Client: One helical aspartate on my target, the putative mRNA interferase YoeB from Bacteroidota, is surrounded by my nanobody's CDR2.

The target is: MEDETYKLKYSDEYLNHLKKHLKSGQRKVLAKIDSLLDEIETHPTTGTGQVEPLKGYGERNVYSRRIDKKHRLTYEVFEEERYIEILSAYGHYE

The starting nanobody is: EVQLVESGGGVVQPGGSLRLSCAASGFTFSLFNMYWYRQAAGIERELIARISFIGNTYYVDSVKGRFTISRDNSENTMYLQMNSLRAEDTGLYYCAKDPRASPVGVDYIWGQGTLVTVSS

Folding the sequences together gives this model.
Amino acid sequence: MEDETYKLKYSDEYLNHLKKHLKSGQRKVLAKIDSLLDEIETHPTTGTGQVEPLKGYGERNVYSRRIDKKHRLTYEVFEEERYIEILSAYGHYE
Amino acid sequence: EVQLVESGGGVVQPGGSLRLSCAASGFTFSLFNMYWYRQAAGIERELIARISFIGNTYYVDSVKGRFTISRDNSENTMYLQMNSLRAEDTGLYYCAKDPRASPVGVDYIWGQGTLVTVSS
């Protein structure tokens, strides 16, 4: 792991979503989330999961990646501070 | 309150082995990636290993094949098995948890460290 990777911060909403997936035994979902977080740490705006910027956040740099058919991972990139806030991992917005 | 307590450090000869432990409390351990860092005298802390919340591991090249990170979520404990120790492995070893949002910036929550000395 490179020292110049982004640090990840997890919102309370994301942690609650992760708890839901753990309780329901969603092993493939959990494995995909882990994979997406690894990519996000090093290349937050490229990679797997059909990366796309989300509209409606004004100047905030919020992105979405596909976990599976039902779920998306959303996160905000803070380029100057070199960190990323993981916002949600359950369901998706149209 | 979040606490991380490292243990298992000591003095060992080159080629020897040590097993470090990181006892965690004050948060839901199983949800978080956990990290081992080390700090030699006069140098910044450096990442040496990571274990994800589902158990996937990463190691820096200098320790690959010699160190093994693991976790026991039922005991809220992370481990570092260090084999084939070398003099350059001497330093303070810290466990770390993912950062939380904070007005003072984004940083890991750290333990106090456990000292590993490799000398003949």
């Amino acid at each position: 792991m490179e020292d110049e990777t982004y640090k990840l911060k997890y919102s309370d909403e994301y942690l609650n979503h992760l708890k839901k997936h753990l309780k329901s035994g969603q092993r493939k979902v959990l494995a995909k989330i882990d994979s997406l977080l690894d990519e996000i740490e090093t290349h937050p705006t490229t990679g797997t999961g059909q990366v796309e910027p989300l509209k409606g956040y004004g100047e905030r740099n919020v992105y979405s990646r596909r976990i599976d058919k039902k779920h998306r991972l959303t996160y905000e990139v803070f380029e100057e501070e070199r960190y990323i806030e993981i916002l949600s991992a359950y369901g998706h917005y149209e | 309150e979040v606490q991380l307590v490292e243990s298992g450090g000591g003095v060992v000869q080159p080629g020897g082995s040590l097993r470090l432990s990181c006892a965690a409390s004050g948060f839901t351990f199983s949800l978080f990636n956990m990290y081992w860092y080390r700090q030699a005298a006069g140098i910044e802390r450096e990442l040496i290993a990571r274990i994800s919340f589902i158990g996937n591991t990463y190691y820096v090249d200098s320790v690959k094949g010699r160190f093994t990170i693991s976790r026991d979520n039922s005991e809220n404990t992370m481990y570092l098995q260090m084999n084939s120790l070398r003099a350059e492995d001497t330093g303070l070893y810290y466990c770390a948890k993912d950062p939380r949002a904070s007005p003072v910036g984004v940083d890991y929550i750290w333990g106090q460290g456990t000292l590993v000395t490799v000398s003949s």

Consultant: That is target D34, numbering each chain sequentially. Every structure and binding outcome here comes from prediction, not measurement. Each trial mutates the working design, the best nanobody so far.

Client: I can only fund improvements. Does I54V+D98E qualify? I54 touches target L30, A31 and D34; D98 hydrogen-bonds to target Y10.

Consultant: It doesn't; predicted binding is flat, so neither mutation stays. V54 loses target A31, while E98 keeps the hydrogen bond.

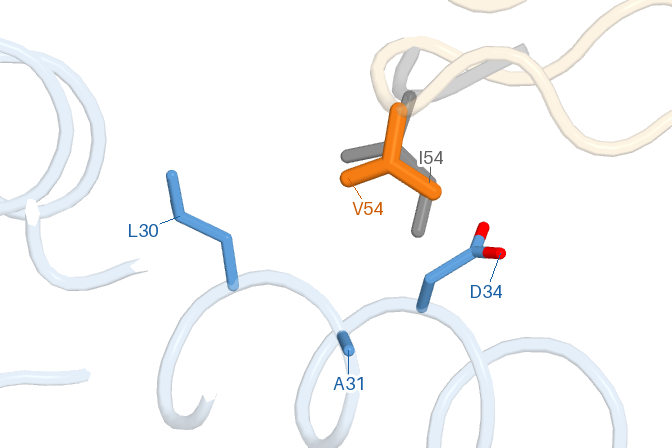
I54V beside target L30, A31 and D34, with the old side chain gray, the new orange and the target blue. Here and below, any dashes link polar atoms that lie close in one sampled model; the text follows the consensus of the predictions, so the two can differ.

Client: Assess whether L31W+I54S+V106W damages binding. Besides I54's contacts, L31 meets target L15, L18 and K19, and V106 meets target K7 and Y83.

Consultant: It does; predicted binding suffers badly. No reliable pose emerges, and no single mutation can be blamed.

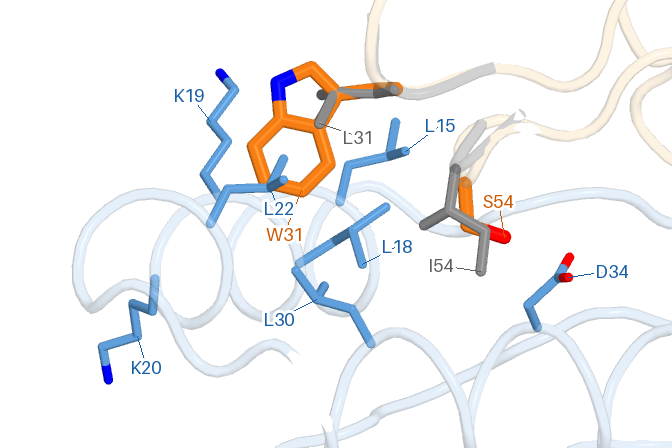
L31W+I54S overlaid on the earlier pose, near target L15, L18 and D34.

Client: Would F53L+R100K+D107N compromise the hold? F53 nestles against target L18, L30, I33 and D34, R100 grazes the target, and D107 salt-bridges target K7.

Consultant: Yes, the modelled hold weakens. The pose is uncertain, but reduced packing or lost charge pairing could contribute.

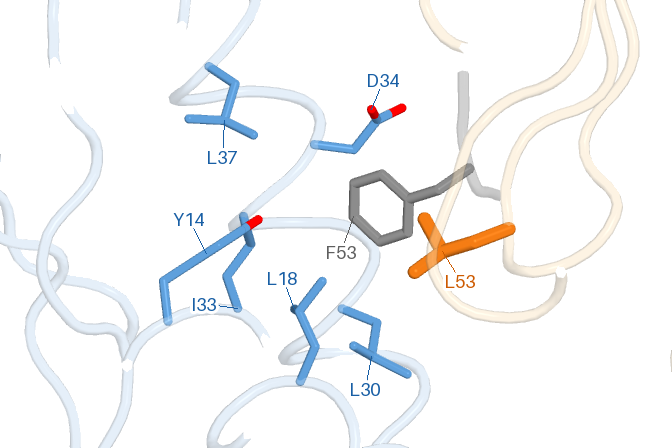
F53L among target L18, L30 and I33.

Client: Does S52H leave binding intact? S52 hydrogen-bonds to target D34.

Consultant: No, it severely impairs predicted binding. There is no dependable pose; perhaps a ring cannot fit where the small hydroxyl sits.

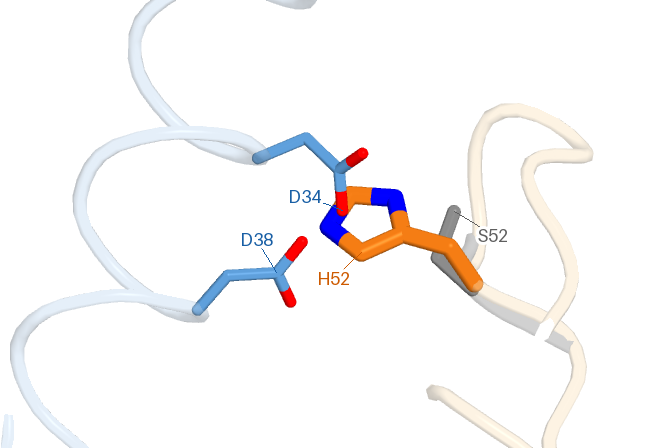
S52H overlaid on the earlier pose, near target D34 and D38.

Client: Is L31A+R50G worth funding? L31 rests on the target's L15 helix; R50 touches target M1 and salt-bridges its D38 and E41.

Consultant: No, expected binding falls sharply. Placement is unresolved, though truncation probably sacrifices both packing and charge attraction.

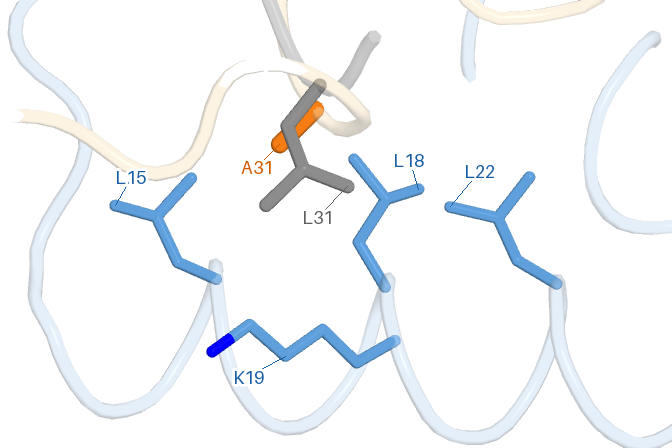
L31A beside target L15, L18 and K19.

Client: Assess whether L31E+F53L does damage. Both original residues contact target L18.

Consultant: It does; computed binding suffers greatly. Without a trustworthy pose, I can only infer that this greasy patch disfavors a charge, a smaller side chain, or both.

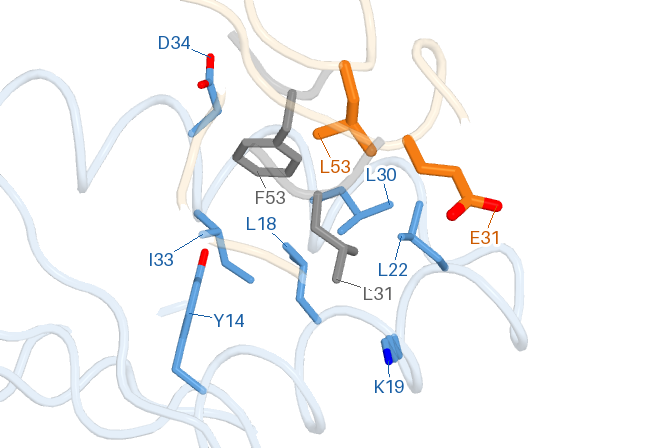
L31E+F53L near target L18, K19 and L30.

Client: Would Y58K+P99A loosen the hold? Y58 brushes target E2, and P99 leans on target L8.

Consultant: Unlikely; the predicted hold tightens, and both join the working design. K58 salt-bridges target D38, while A99 bonds backbone to backbone with target Y10. Either may help: lysine complements the acid, and alanine has the backbone NH that proline lacks.

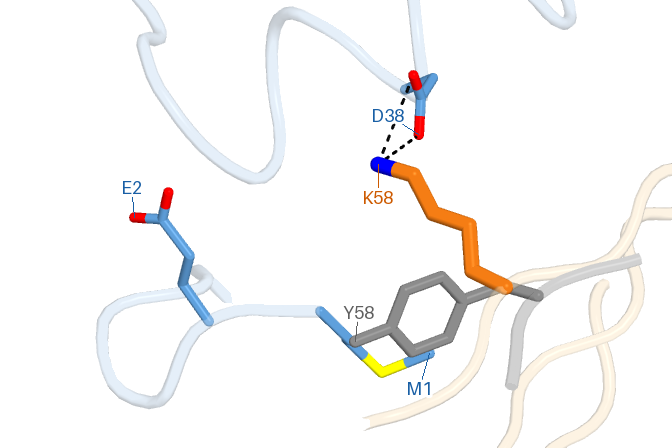
Y58K near target M1, E2 and D38.

Client: Does binding survive F53R+V106T? F53 sits against target L18, L30 and I33; V106 now has a backbone hydrogen bond with target K9.

Consultant: No, predicted binding is heavily impaired, with no clear pose. Putting a charge among hydrophobic residues is a plausible cause.

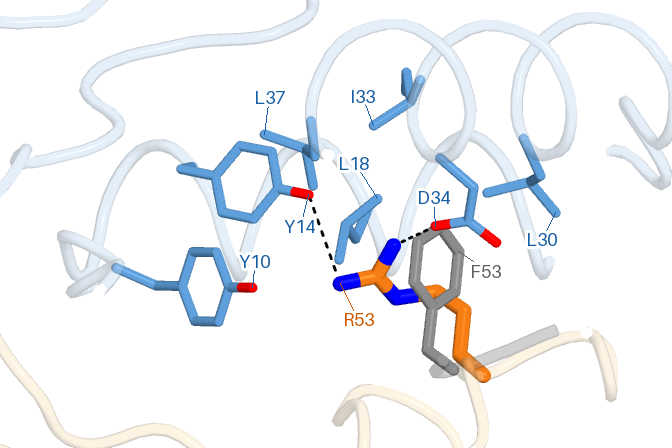
F53R among target L18, L30 and I33.

Client: Does S52Y, replacing the serine bonded to target D34, make my budget?

Consultant: It doesn't; modelled binding drops steeply. Y52 touches target D34 and L37 and hydrogen-bonds to its D38 and E41, but the D34 bond goes, and binder L31 leaves target L15. The bulk probably displaces the nanobody.

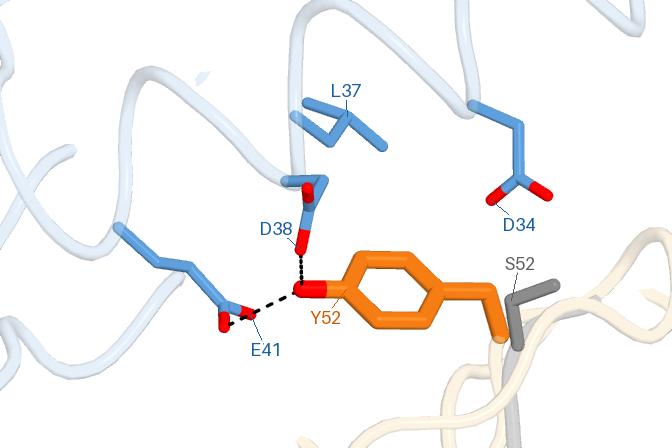
S52Y beside target D34, L37, D38 and E41.

Client: Assess whether F53H harms binding. It swaps the ring facing target L18, L30 and I33.

Consultant: It does, severely, in the prediction. No pose is convincing, but histidine is probably too polar for this patch.

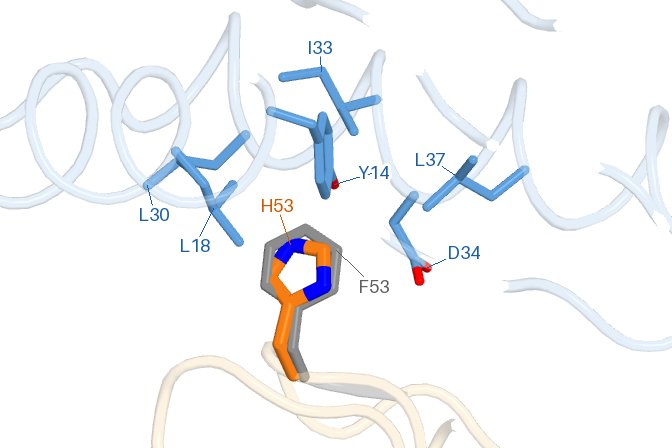
F53H among target L18, L30 and I33.

Client: Would Y108W compromise the hold? Y108 only skims target K7.

Consultant: Unlikely; the computed hold tightens greatly, so W108 is carried forward. It lies against target K7, and binder A99 gains contact with target K9. The broader ring may cover lysine's hydrocarbon stem better.

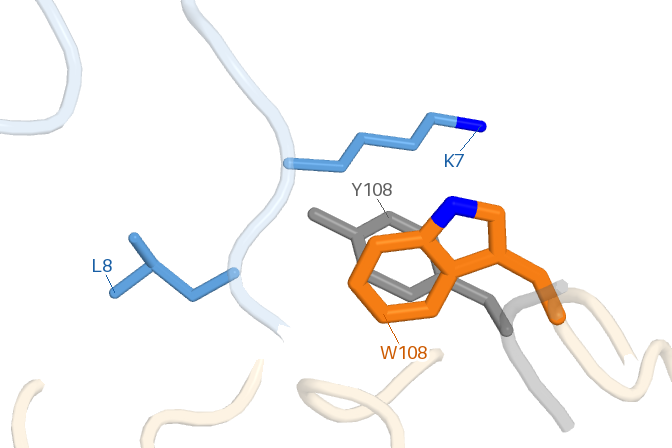
Y108W beside target K7 and L8.

Client: Does K58Y leave binding intact? K58 pairs with target D38.

Consultant: No, it strongly impairs predicted binding. Y58 finds no stable partner, although binder R50 picks up target D38. This isolated reversal suggests that lysine's salt bridge matters.

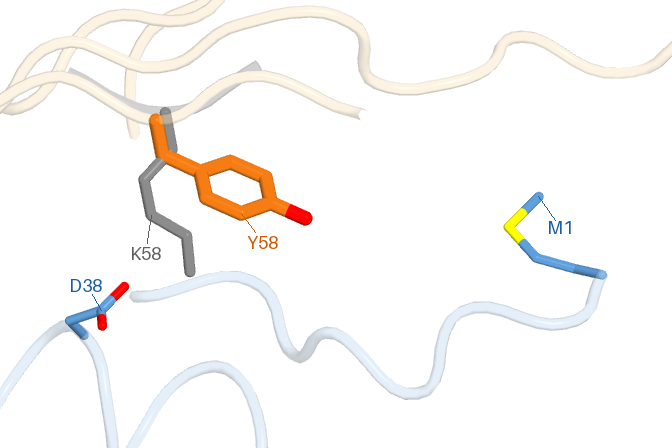
K58Y near target M1 and D38.

Client: Does S52R qualify for funding? The serine still bonds to target D34.

Consultant: It doesn't; expected binding plunges. R52 salt-bridges target D34 and D38, but binder F32 loses target L15 and binder F53 loses target I33. Charge pairing apparently cannot repay disturbed packing.

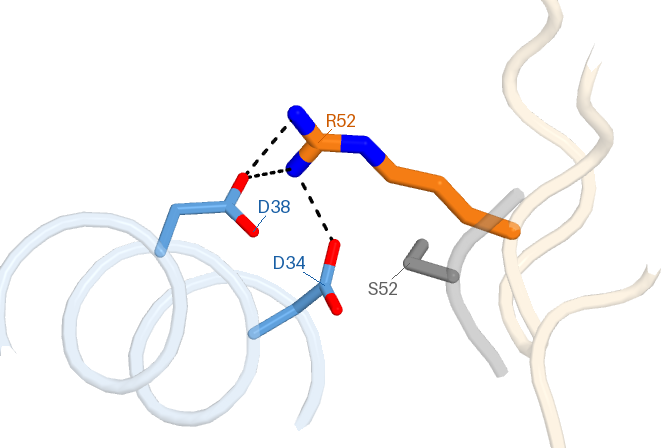
S52R beside target D34 and D38.

Client: Assess whether A99L+P103D+W108Y damages binding. A99 bonds to the target backbone at L8 and Y10 and touches its K9, P103 has no lasting contact, and W108 covers target K7.

Consultant: It doesn't; predicted binding improves, making this the working design. L99 and Y108 keep those contacts. Backbone hydrogen bonds now link binder D103 and G105 to target K9, and binder V106 to target K7. CDR3 may settle better along the strand, though no mutation earns individual credit.

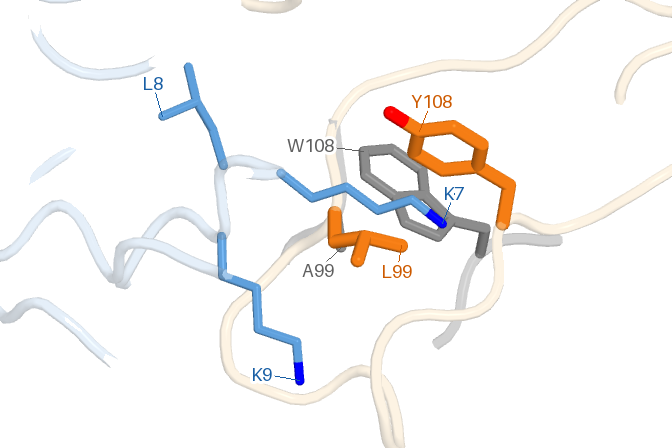
A99L+W108Y beside target K7, L8 and K9.

Client: Would F53W+D98F weaken the hold? F53 occupies the hydrophobic patch; D98 touches target L8, bonds to its Y10 and lies near its like-charged E41.

Consultant: Yes, the modelled hold weakens greatly. W53 reaches target L22 but leaves D34; F98 touches target K7 and L8 without the Y10 bond. Other hydrogen bonds to that strand vanish too, suggesting that added bulk shifts the fit.

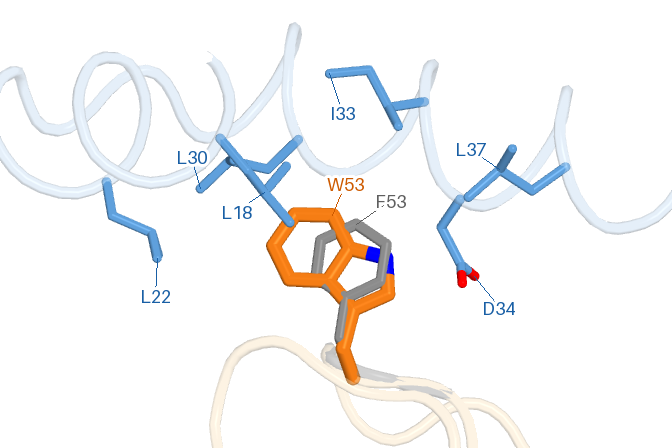
F53W among target L18, L22, L30 and I33.

Client: Does S52E+Y59D+L99Y preserve binding? S52 bonds to target D34, Y59 grazes target M1, and L99 pairs with the target strand.

Consultant: No, predicted binding is far poorer, and the pose is unsettled. Glutamate beside target D34 could cause crowding and repulsion.

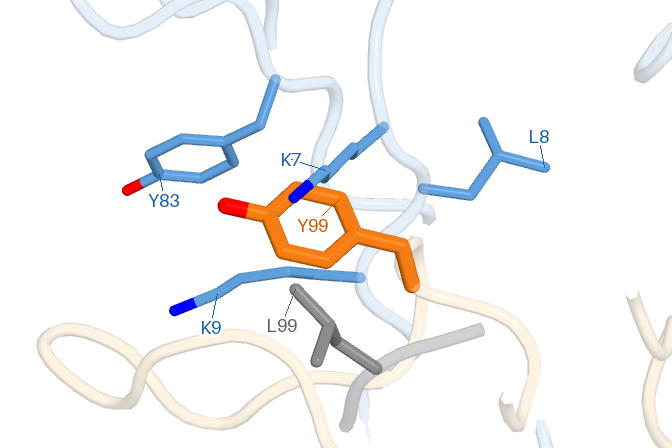
L99Y overlaid on the earlier pose, near target K7, K9 and Y83.

Client: Does K58H+L99W merit my budget? K58 salt-bridges target D38; L99 touches target K9 and bonds to the neighboring backbone.

Consultant: It doesn't; computed binding goes down. W99 keeps those contacts and adds target K7 and Y83, but H58 has no steady partner. The lost salt bridge may outweigh the extra packing.

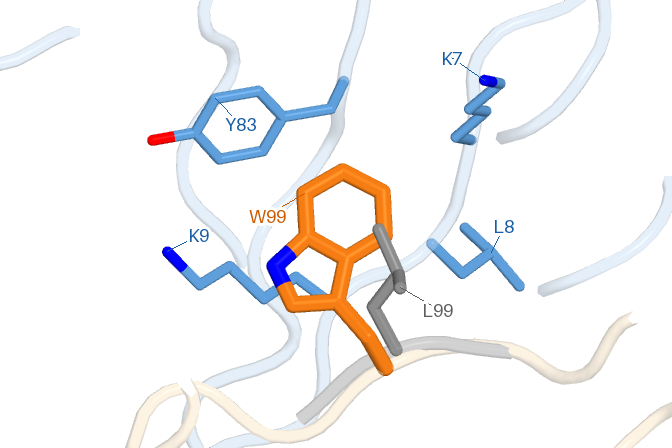
L99W beside target K7, K9 and Y83.

Client: Which design comes out best?

Consultant: The starting nanobody with Y58K+P99L+P103D, predicted to bind far better than the start, with a confidently modelled interface.

Its sequence is: EVQLVESGGGVVQPGGSLRLSCAASGFTFSLFNMYWYRQAAGIERELIARISFIGNTKYVDSVKGRFTISRDNSENTMYLQMNSLRAEDTGLYYCAKDLRASDVGVDYIWGQGTLVTVSS

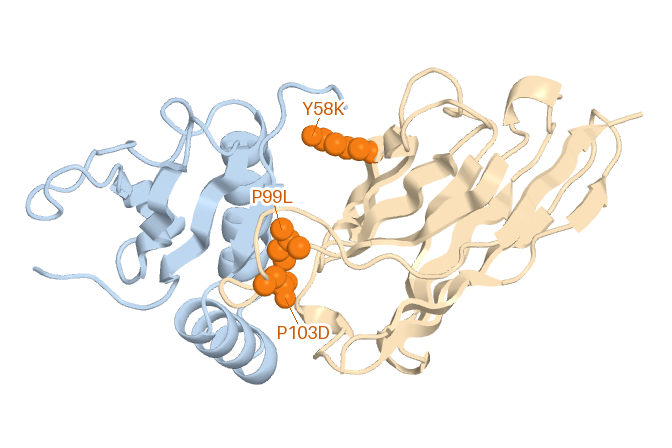
The final complex, with the target pale blue, the binder pale orange and side chains differing from the start as orange spheres.

Client: What does this target want from a binder?

Consultant: The predictions favor hydrophobic binder residues L31, F32 and F53 against the target's L15, L18, L30 and I33. Every variant replacing F53 fares worse, though only histidine is tested alone. Along the acidic helix, they favor small S52 hydrogen-bonding to target D34, with positive K58 and R50 meeting target D38 and E41.

In CDR3, they favor backbone bonding along target K7 to Y10, with alanine or leucine at binder position 99, an acid at 98 and an aromatic at 108. Tryptophan at 108 helps alone, although the best design has tyrosine.

Avoid bulk at binder position 52, polarity at 53 and losing the charge at 58. New contacts appear to be worth little when they disturb the existing fit.